# Reading a nanobody interface with a Stenotrophomonas DUF2188 protein

The target, a DUF2188 domain-containing protein from Stenotrophomonas: MLIRVQNEQRHWRVLHPQKTETVSFHEGTAAFDFADALARDLHARTGQACAVRVETPDSYVDTVRYG

The starting nanobody: EVQLVESGGGLVQAGGSLRLSCAASGFTLDDDIMYWYRQAPGKQRVVVASILKNDKPLYSNSVKGRFTISRDNAKNTVYLQMNSLKPEDTAVYYCARFDVTSKYVSQHWGQGTQVTVSS

Co-folded model of the target and the binder:
């Protein structure tokens, strides 16, 4: 399962792999912290491997991975 | 320049203990989130522990109760105390930090320290 953190016009949003709704943040660190917590919770509840990818206009980074 | 340097790895028998250190330079640890990862042979790098901004520790289920993460801000160092080690804990252990800004993501990794647990 892949949680995506995206930068868009000085705002950040977190995309849940199984939901269409997003959660928005003003700070990238806050968005990343939220995504990290979500990945831990999803892994604990489902047993599936969960990861966070941070996407910027120029690139992306695969950051944390649980399982 | 940001640098992270892991130390304290080695060969240990099952049931033994090791304490890993991650010395940071080029930034102050203060309330940053720091991570310990491990990468076993042929596997992806995974988080085993993290220490949050208020020094709250978090652990993966595979190490909970056996490993303890801590931080010493005066020494700018993060520790991983590993107790009751098992052969499946054999891996290269890394500390890591991520800095997410409006323009880019900076990631900082140490070179890693090998932990080998023999049965």
């Amino acid at each position: 399962m892949l949680i995506r953190v995206q930068n868009e016009q000085r705002h950040w949003r977190v995309l849940h792999p199984q939901k269409t709704e997003t959660v928005s943040f003003h700070e990238g660190t806050a968005a990343f912290d939220f995504a990290d917590a979500l990945a831990r919770d999803l892994h604990a509840r489902t047993g599936q491997a969960c990861a966070v990818r941070v996407e910027t206009p120029d690139s992306y980074v695969d950051t944390v991975r649980y399982g | 320049e940001v640098q992270l340097v892991e130390s304290g790895g080695g060969l240990v028998q099952a049931g033994g203990s090791l304490r890993l250190s991650c010395a940071a330079s080029g930034f102050t640890l203060d309330d940053d989130i720091m991570y310990w990862y491990r990468q076993a042979p042929g596997k992806q790098r995974v988080v085993v522990a993290s220490i949050l901004k208020n020094d709250k520790p978090l652990y993966s289920n595979s190490v909970k109760g056996r490993f303890t993460i801590s931080r010493d801000n005066a020494k700018n160092t993060v520790y991983l105390q590993m107790n009751s080690l098992k052969p499946e804990d054999t891996a290269v252990y890394y500390c890591a930090r991520f800095d997410v800004t409006s323009k880019y993501v900076s990631q900082h990794w140490g070179q890693g320290t090998q932990v080998t647990v023999s049965s």

The site combined a target helix, bearing F32, D36 and R40, with strands bearing W12, V54 and V61 through Y66. The nanobody's three binding loops (CDRs) met the helix, CDR3 also reached the strands, and framework residues lay along target T63 to Y66. Numbering is sequential along each chain, without an antibody scheme.

All structures and binding effects here were computed; none were measured.

## 1. L58F

Binder L58, in CDR2, rested against target R40. With phenylalanine there, predicted affinity was higher, and the mutant became the current lead. The ring kept R40 and reached target Y66, probably bridging them better than leucine could. Binder L52 also gained contact with target R40, and binder V100 a backbone hydrogen bond to target T29.

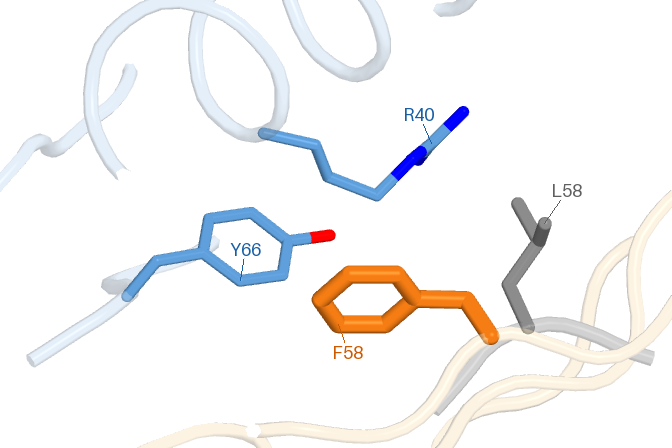
L58F beside target R40 and Y66, with the old side chain gray, the new one orange and target residues blue. The close-ups each come from a single predicted structure, whose polar contacts are dashed; the text goes by what most predictions agree on, which may be fewer bonds.

## 2. V100F and Y104P

In CDR3, V100 touched target W12, G28, T29 and F32, while Y104 had no steady partner. The predicted effect was positive, and both replacements were carried forward. F100 traded the T29 hydrogen bond for packing and added target V54, while P104 met target T56. Binder Y37 and Q107 gained target V64 and V61, respectively. Broader hydrophobic coverage or a stiffer loop may have helped.

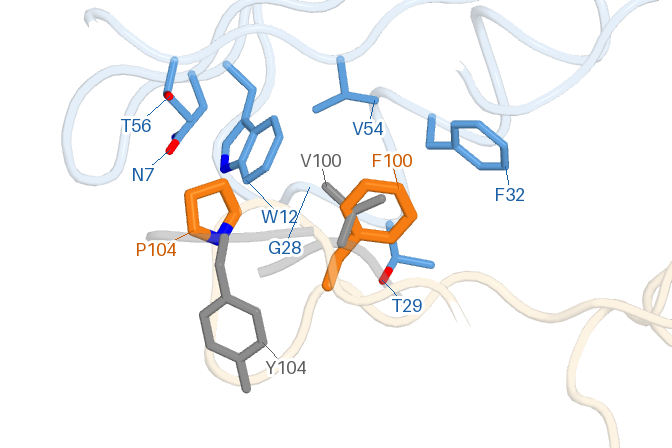
V100F and Y104P with target W12, F32, V54 and T56.

## 3. F58L

This replacement removed the binder ring spanning target R40 and Y66. Predicted affinity was far lower. No reliable binding arrangement emerged, but the result agreed with the first mutant in favoring the ring.

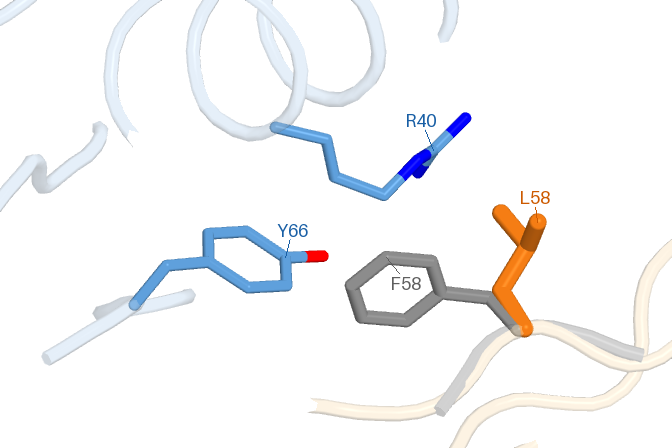
F58L laid onto the earlier pose, near target R40 and Y66.

## 4. I33N and F100N

CDR1 residue I33 grazed target D33, while binder F100 covered the patch around target W12 and F32. Together, the asparagines had a strongly negative predicted effect. N33 hydrogen-bonded to target D33, but N100 retained only F32, and binder Y37, F98 and P104 each lost a contact. One polar bond apparently could not repay so much lost packing.

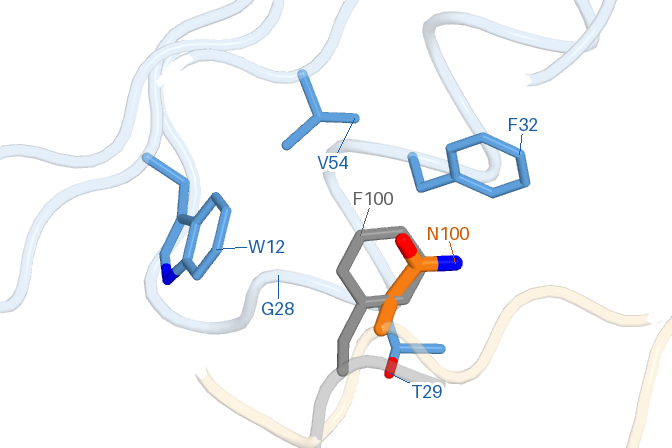
F100N among target W12, G28, T29, F32 and V54.

## 5. V105W

Binder V105, in CDR3, sat against target V54 and V61. Tryptophan gave much lower predicted affinity. The mutant could not be placed confidently, so crowding by the large indole ring was only a plausible explanation.

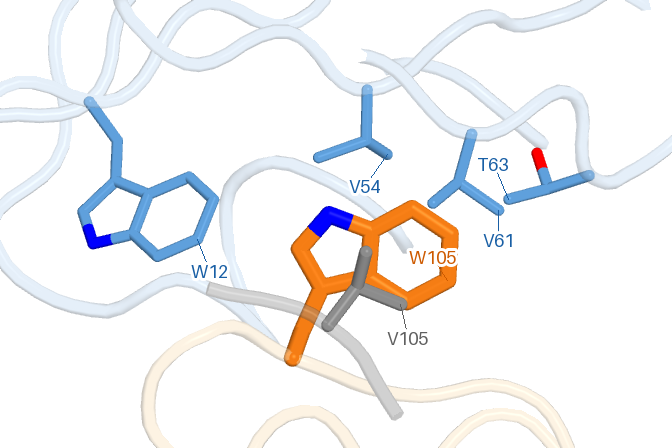
V105W overlaid on the earlier pose, with target W12, V54, V61 and T63.

## 6. I33W

Tryptophan replaced binder I33, which only brushed target D33. The predicted effect was strongly negative. W33 did press against D33, but binder Y35, F98 and P104 lost packing with target D36, F32 and T56, respectively. Bulk at the margin may have unseated the rest of the interface.

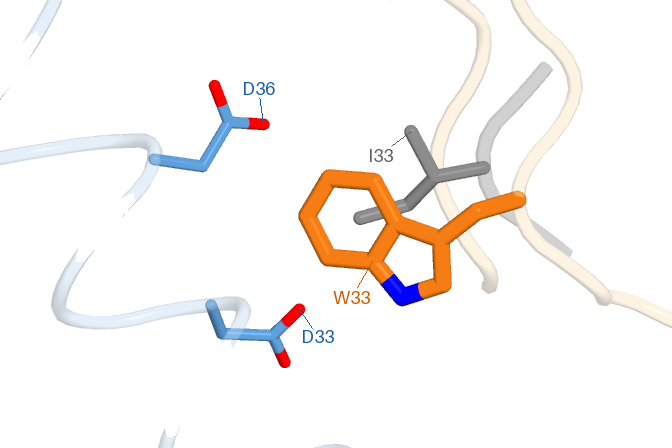
I33W beside target D33 and D36.

## 7. Y35L

In CDR1, Y35 hydrogen-bonded to target D36 and lay against both D36 and V64. Predicted affinity was far lower with leucine, and the binding geometry was uncertain. Leucine lacks both the ring and the hydroxyl, and either loss could have mattered.

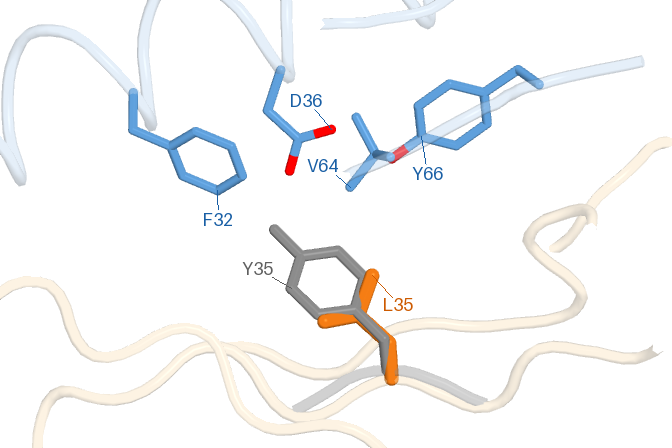
Y35L laid onto the earlier pose, with target F32, D36, V64 and Y66.

## 8. F98L

CDR3 residue F98 contacted target F32 and T63. Changing it to leucine had a large negative predicted effect and left no dependable model of the complex. Hydrophobicity alone seemed insufficient without the ring's reach and flat face.

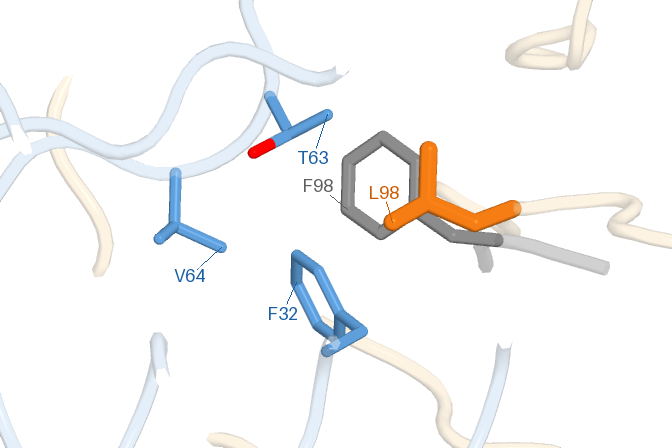
F98L near target F32, T63 and V64.

## 9. V105M

Methionine replaced the binder valine that touched target V54 and V61. Predicted affinity was lower. M105 kept both partners, but neighboring P104 lost target T56, suggesting that the longer side chain nudged the loop.

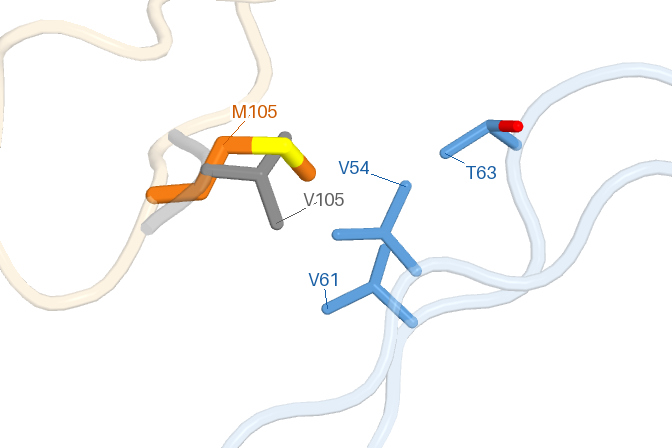
V105M with target V54, V61 and T63.

## 10. F58Y and V105M

Binder F58 lay against target R40 and Y66, and binder V105 against target V54 and V61. This pair gave much lower predicted affinity. Y58 kept both contacts, but the nanobody shifted, M105 lost V61, and P104 left target T56. Methionine, already unfavorable alone, was a likely contributor, although that did not explain the larger drop.

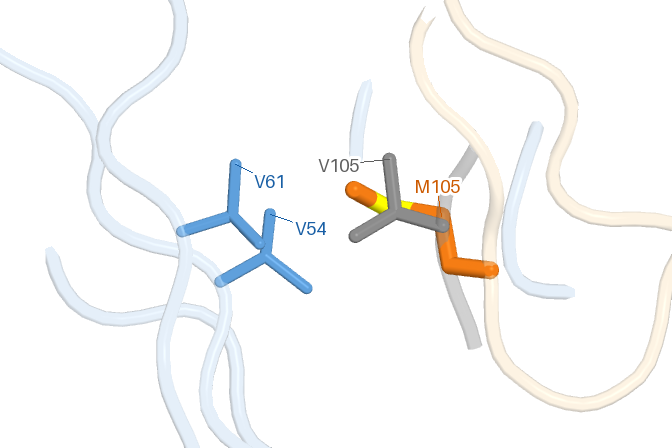
V105M beside target V54 and V61.

## 11. L52H and F100S

CDR2 residue L52 lightly touched target R40, whereas binder F100 stretched across target W12, F32 and their neighbors. The predicted effect was strongly negative, with no trustworthy placement. Small, polar serine probably left the hydrophobic patch uncovered, though histidine's share was unknown.

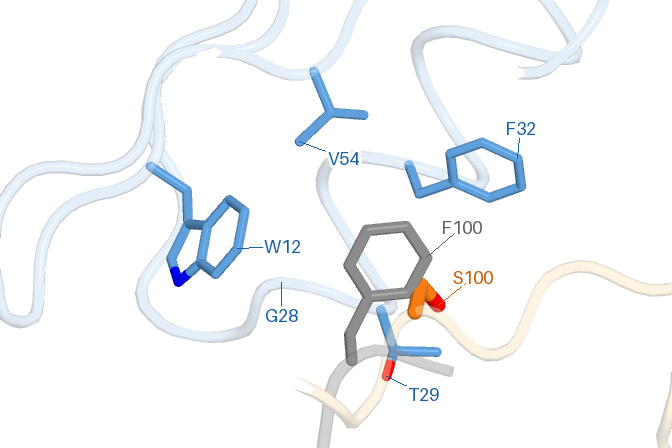
F100S with target W12, G28, T29, F32 and V54.

## 12. F58D and P104Y

These replacements changed the binder ring on target R40 and Y66 and the proline on target T56. Predicted affinity came out far lower. Binder D58 formed a salt bridge with R40 but lost Y66, Y104 found no steady partner, and F100 lost target W12 and T29. Charge pairing seemingly could not offset the combined losses.

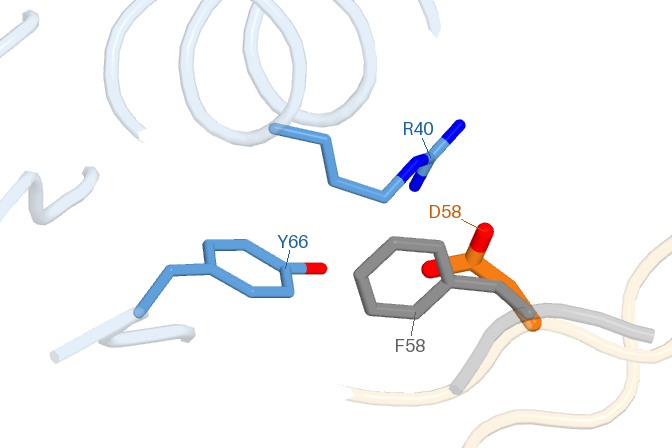
F58D near target R40 and Y66.

## 13. F58Q

Glutamine took the place of binder F58 against target R40 and Y66. The predicted effect was large and negative. No contacts could be assigned with confidence, but a flexible polar chain was presumably a poor substitute for a ring.

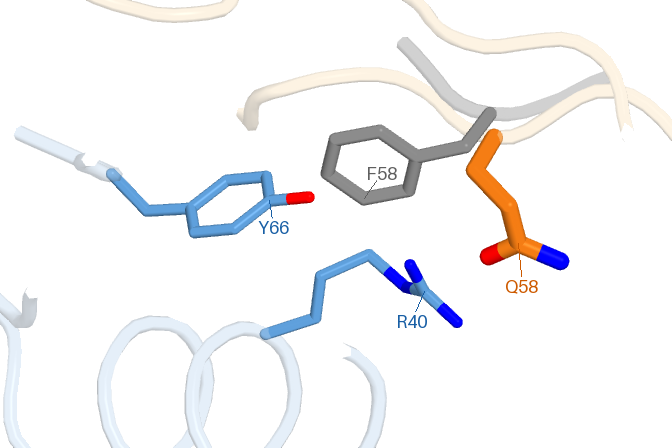
F58Q with target R40 and Y66.

## 14. Y35M and F100Q

Binder Y35 engaged target D36 and V64, and binder F100 the patch around target W12. The mutant had far lower predicted affinity and no well-defined binding mode. Removing two rings and the hydrogen bond to D36 was the likely cause, with the individual costs unresolved.

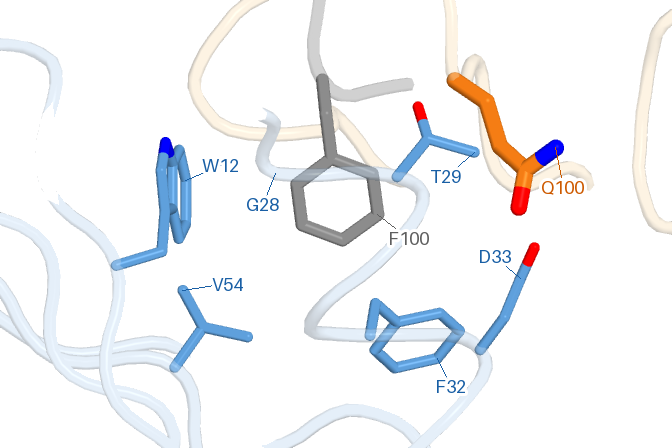
F100Q overlaid on the earlier pose, near target W12, F32 and V54.

## 15. I33T and F58Y

Binder I33 skimmed target D33, and binder F58 spanned target R40 and Y66. Predicted affinity was higher, making this mutant the current lead. T33 made no steady contact, while Y58 retained both partners. The contacts did not explain the gain, and neither replacement was tested alone. Still, tyrosine's appearance in both this mutant and the tenth showed why one paired result cannot settle a residue's value.

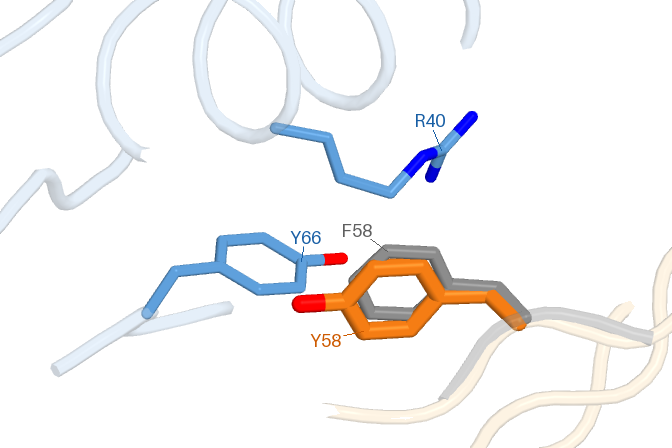
F58Y beside target R40 and Y66.

## 16. Y58D and P104Y

In the current lead, Y58 touched target R40 and Y66, and P104 touched target T56. Replacing both had a strongly negative predicted effect. The aspartate made only a salt bridge to R40, Y104 grazed target W12 and T56, and binder S102 gained a backbone hydrogen bond to target N7. Again, new polar contacts appeared not to compensate for lost packing.

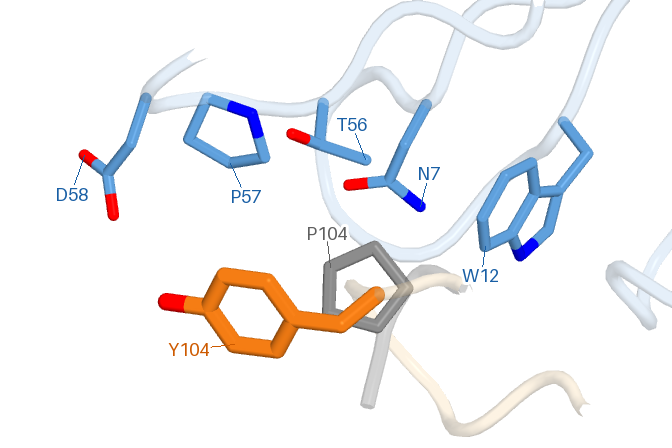
P104Y with target N7, W12, T56, P57 and D58.

## 17. F100V and P104Y

Binder F100, on the patch around target W12, and binder P104, on target T56, reverted to their starting identities. Predicted affinity was much lower. V100 regained its backbone hydrogen bond to target T29 but lost V54, and Y104 scarcely reached T56. Binder K53 formed a salt bridge with target D33, yet the packing from phenylalanine and proline seemed worth more.

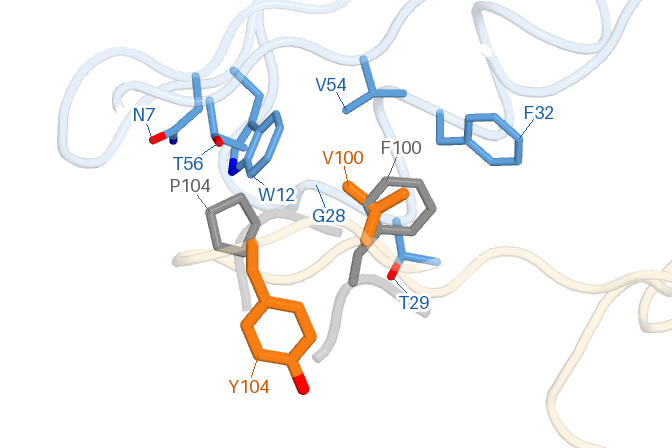
F100V and P104Y near target W12, T29, F32, V54 and T56.

## 18. P104Y and V105M

These adjacent CDR3 residues together covered target T56, V54 and V61. The predicted effect of replacing them was strongly negative. M105 reached all three plus target Y60, but Y104 had no stable contact, and binder F100 exchanged target T29 for T63. The loop had probably rearranged, at a cost that methionine's extra contacts did not cover.

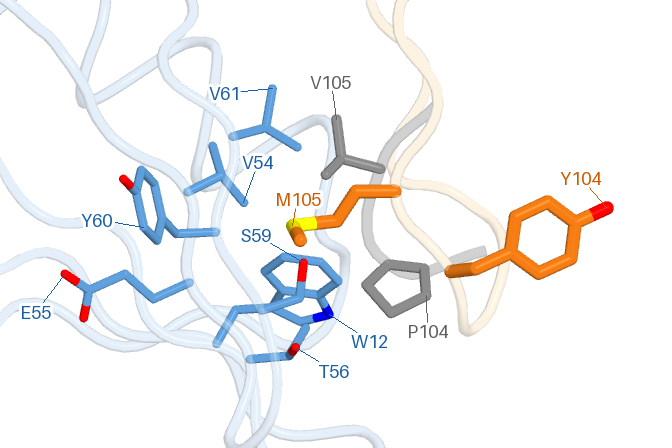
P104Y and V105M with target V54, T56, Y60 and V61.

## What this target wants from a binder

The best design overall was the fifteenth mutant: EVQLVESGGGLVQAGGSLRLSCAASGFTLDDDTMYWYRQAPGKQRVVVASILKNDKPYYSNSVKGRFTISRDNAKNTVYLQMNSLKPEDTAVYYCARFDFTSKPVSQHWGQGTQVTVSS

It carried I33T, L58Y, V100F and Y104P, with a confidently modelled interface and far higher predicted affinity than the start.

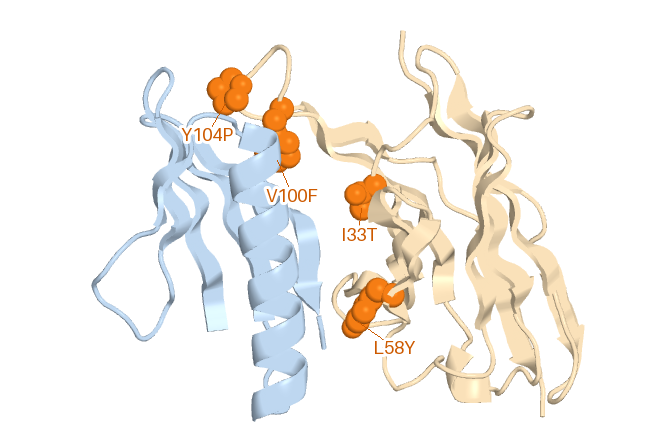
The whole final complex, with the target pale blue, the binder pale orange and side chains differing from the start as orange spheres.

The predictions favored aromatic side chains at four binder positions: tyrosine at 35, hydrogen-bonded to target D36; phenylalanine or tyrosine at 58, across target R40 and Y66; phenylalanine at 98, against target F32 and T63; and phenylalanine at 100, over target W12, F32 and V54. They also favored compact residues later in CDR3, with P104 on target T56 and V105 on target V54 and V61. Evidence for positions 100 and 104 came only from paired replacements.

Binder framework residues Y37, Q44, V46 and V47 held target T63 to Y66 through packing and hydrogen bonds, but were never varied.

The predictions argued against tryptophan at binder position 33, larger side chains at 105, and exchanging the interface rings for aliphatic or polar residues, even when the mutant gained a hydrogen bond or salt bridge.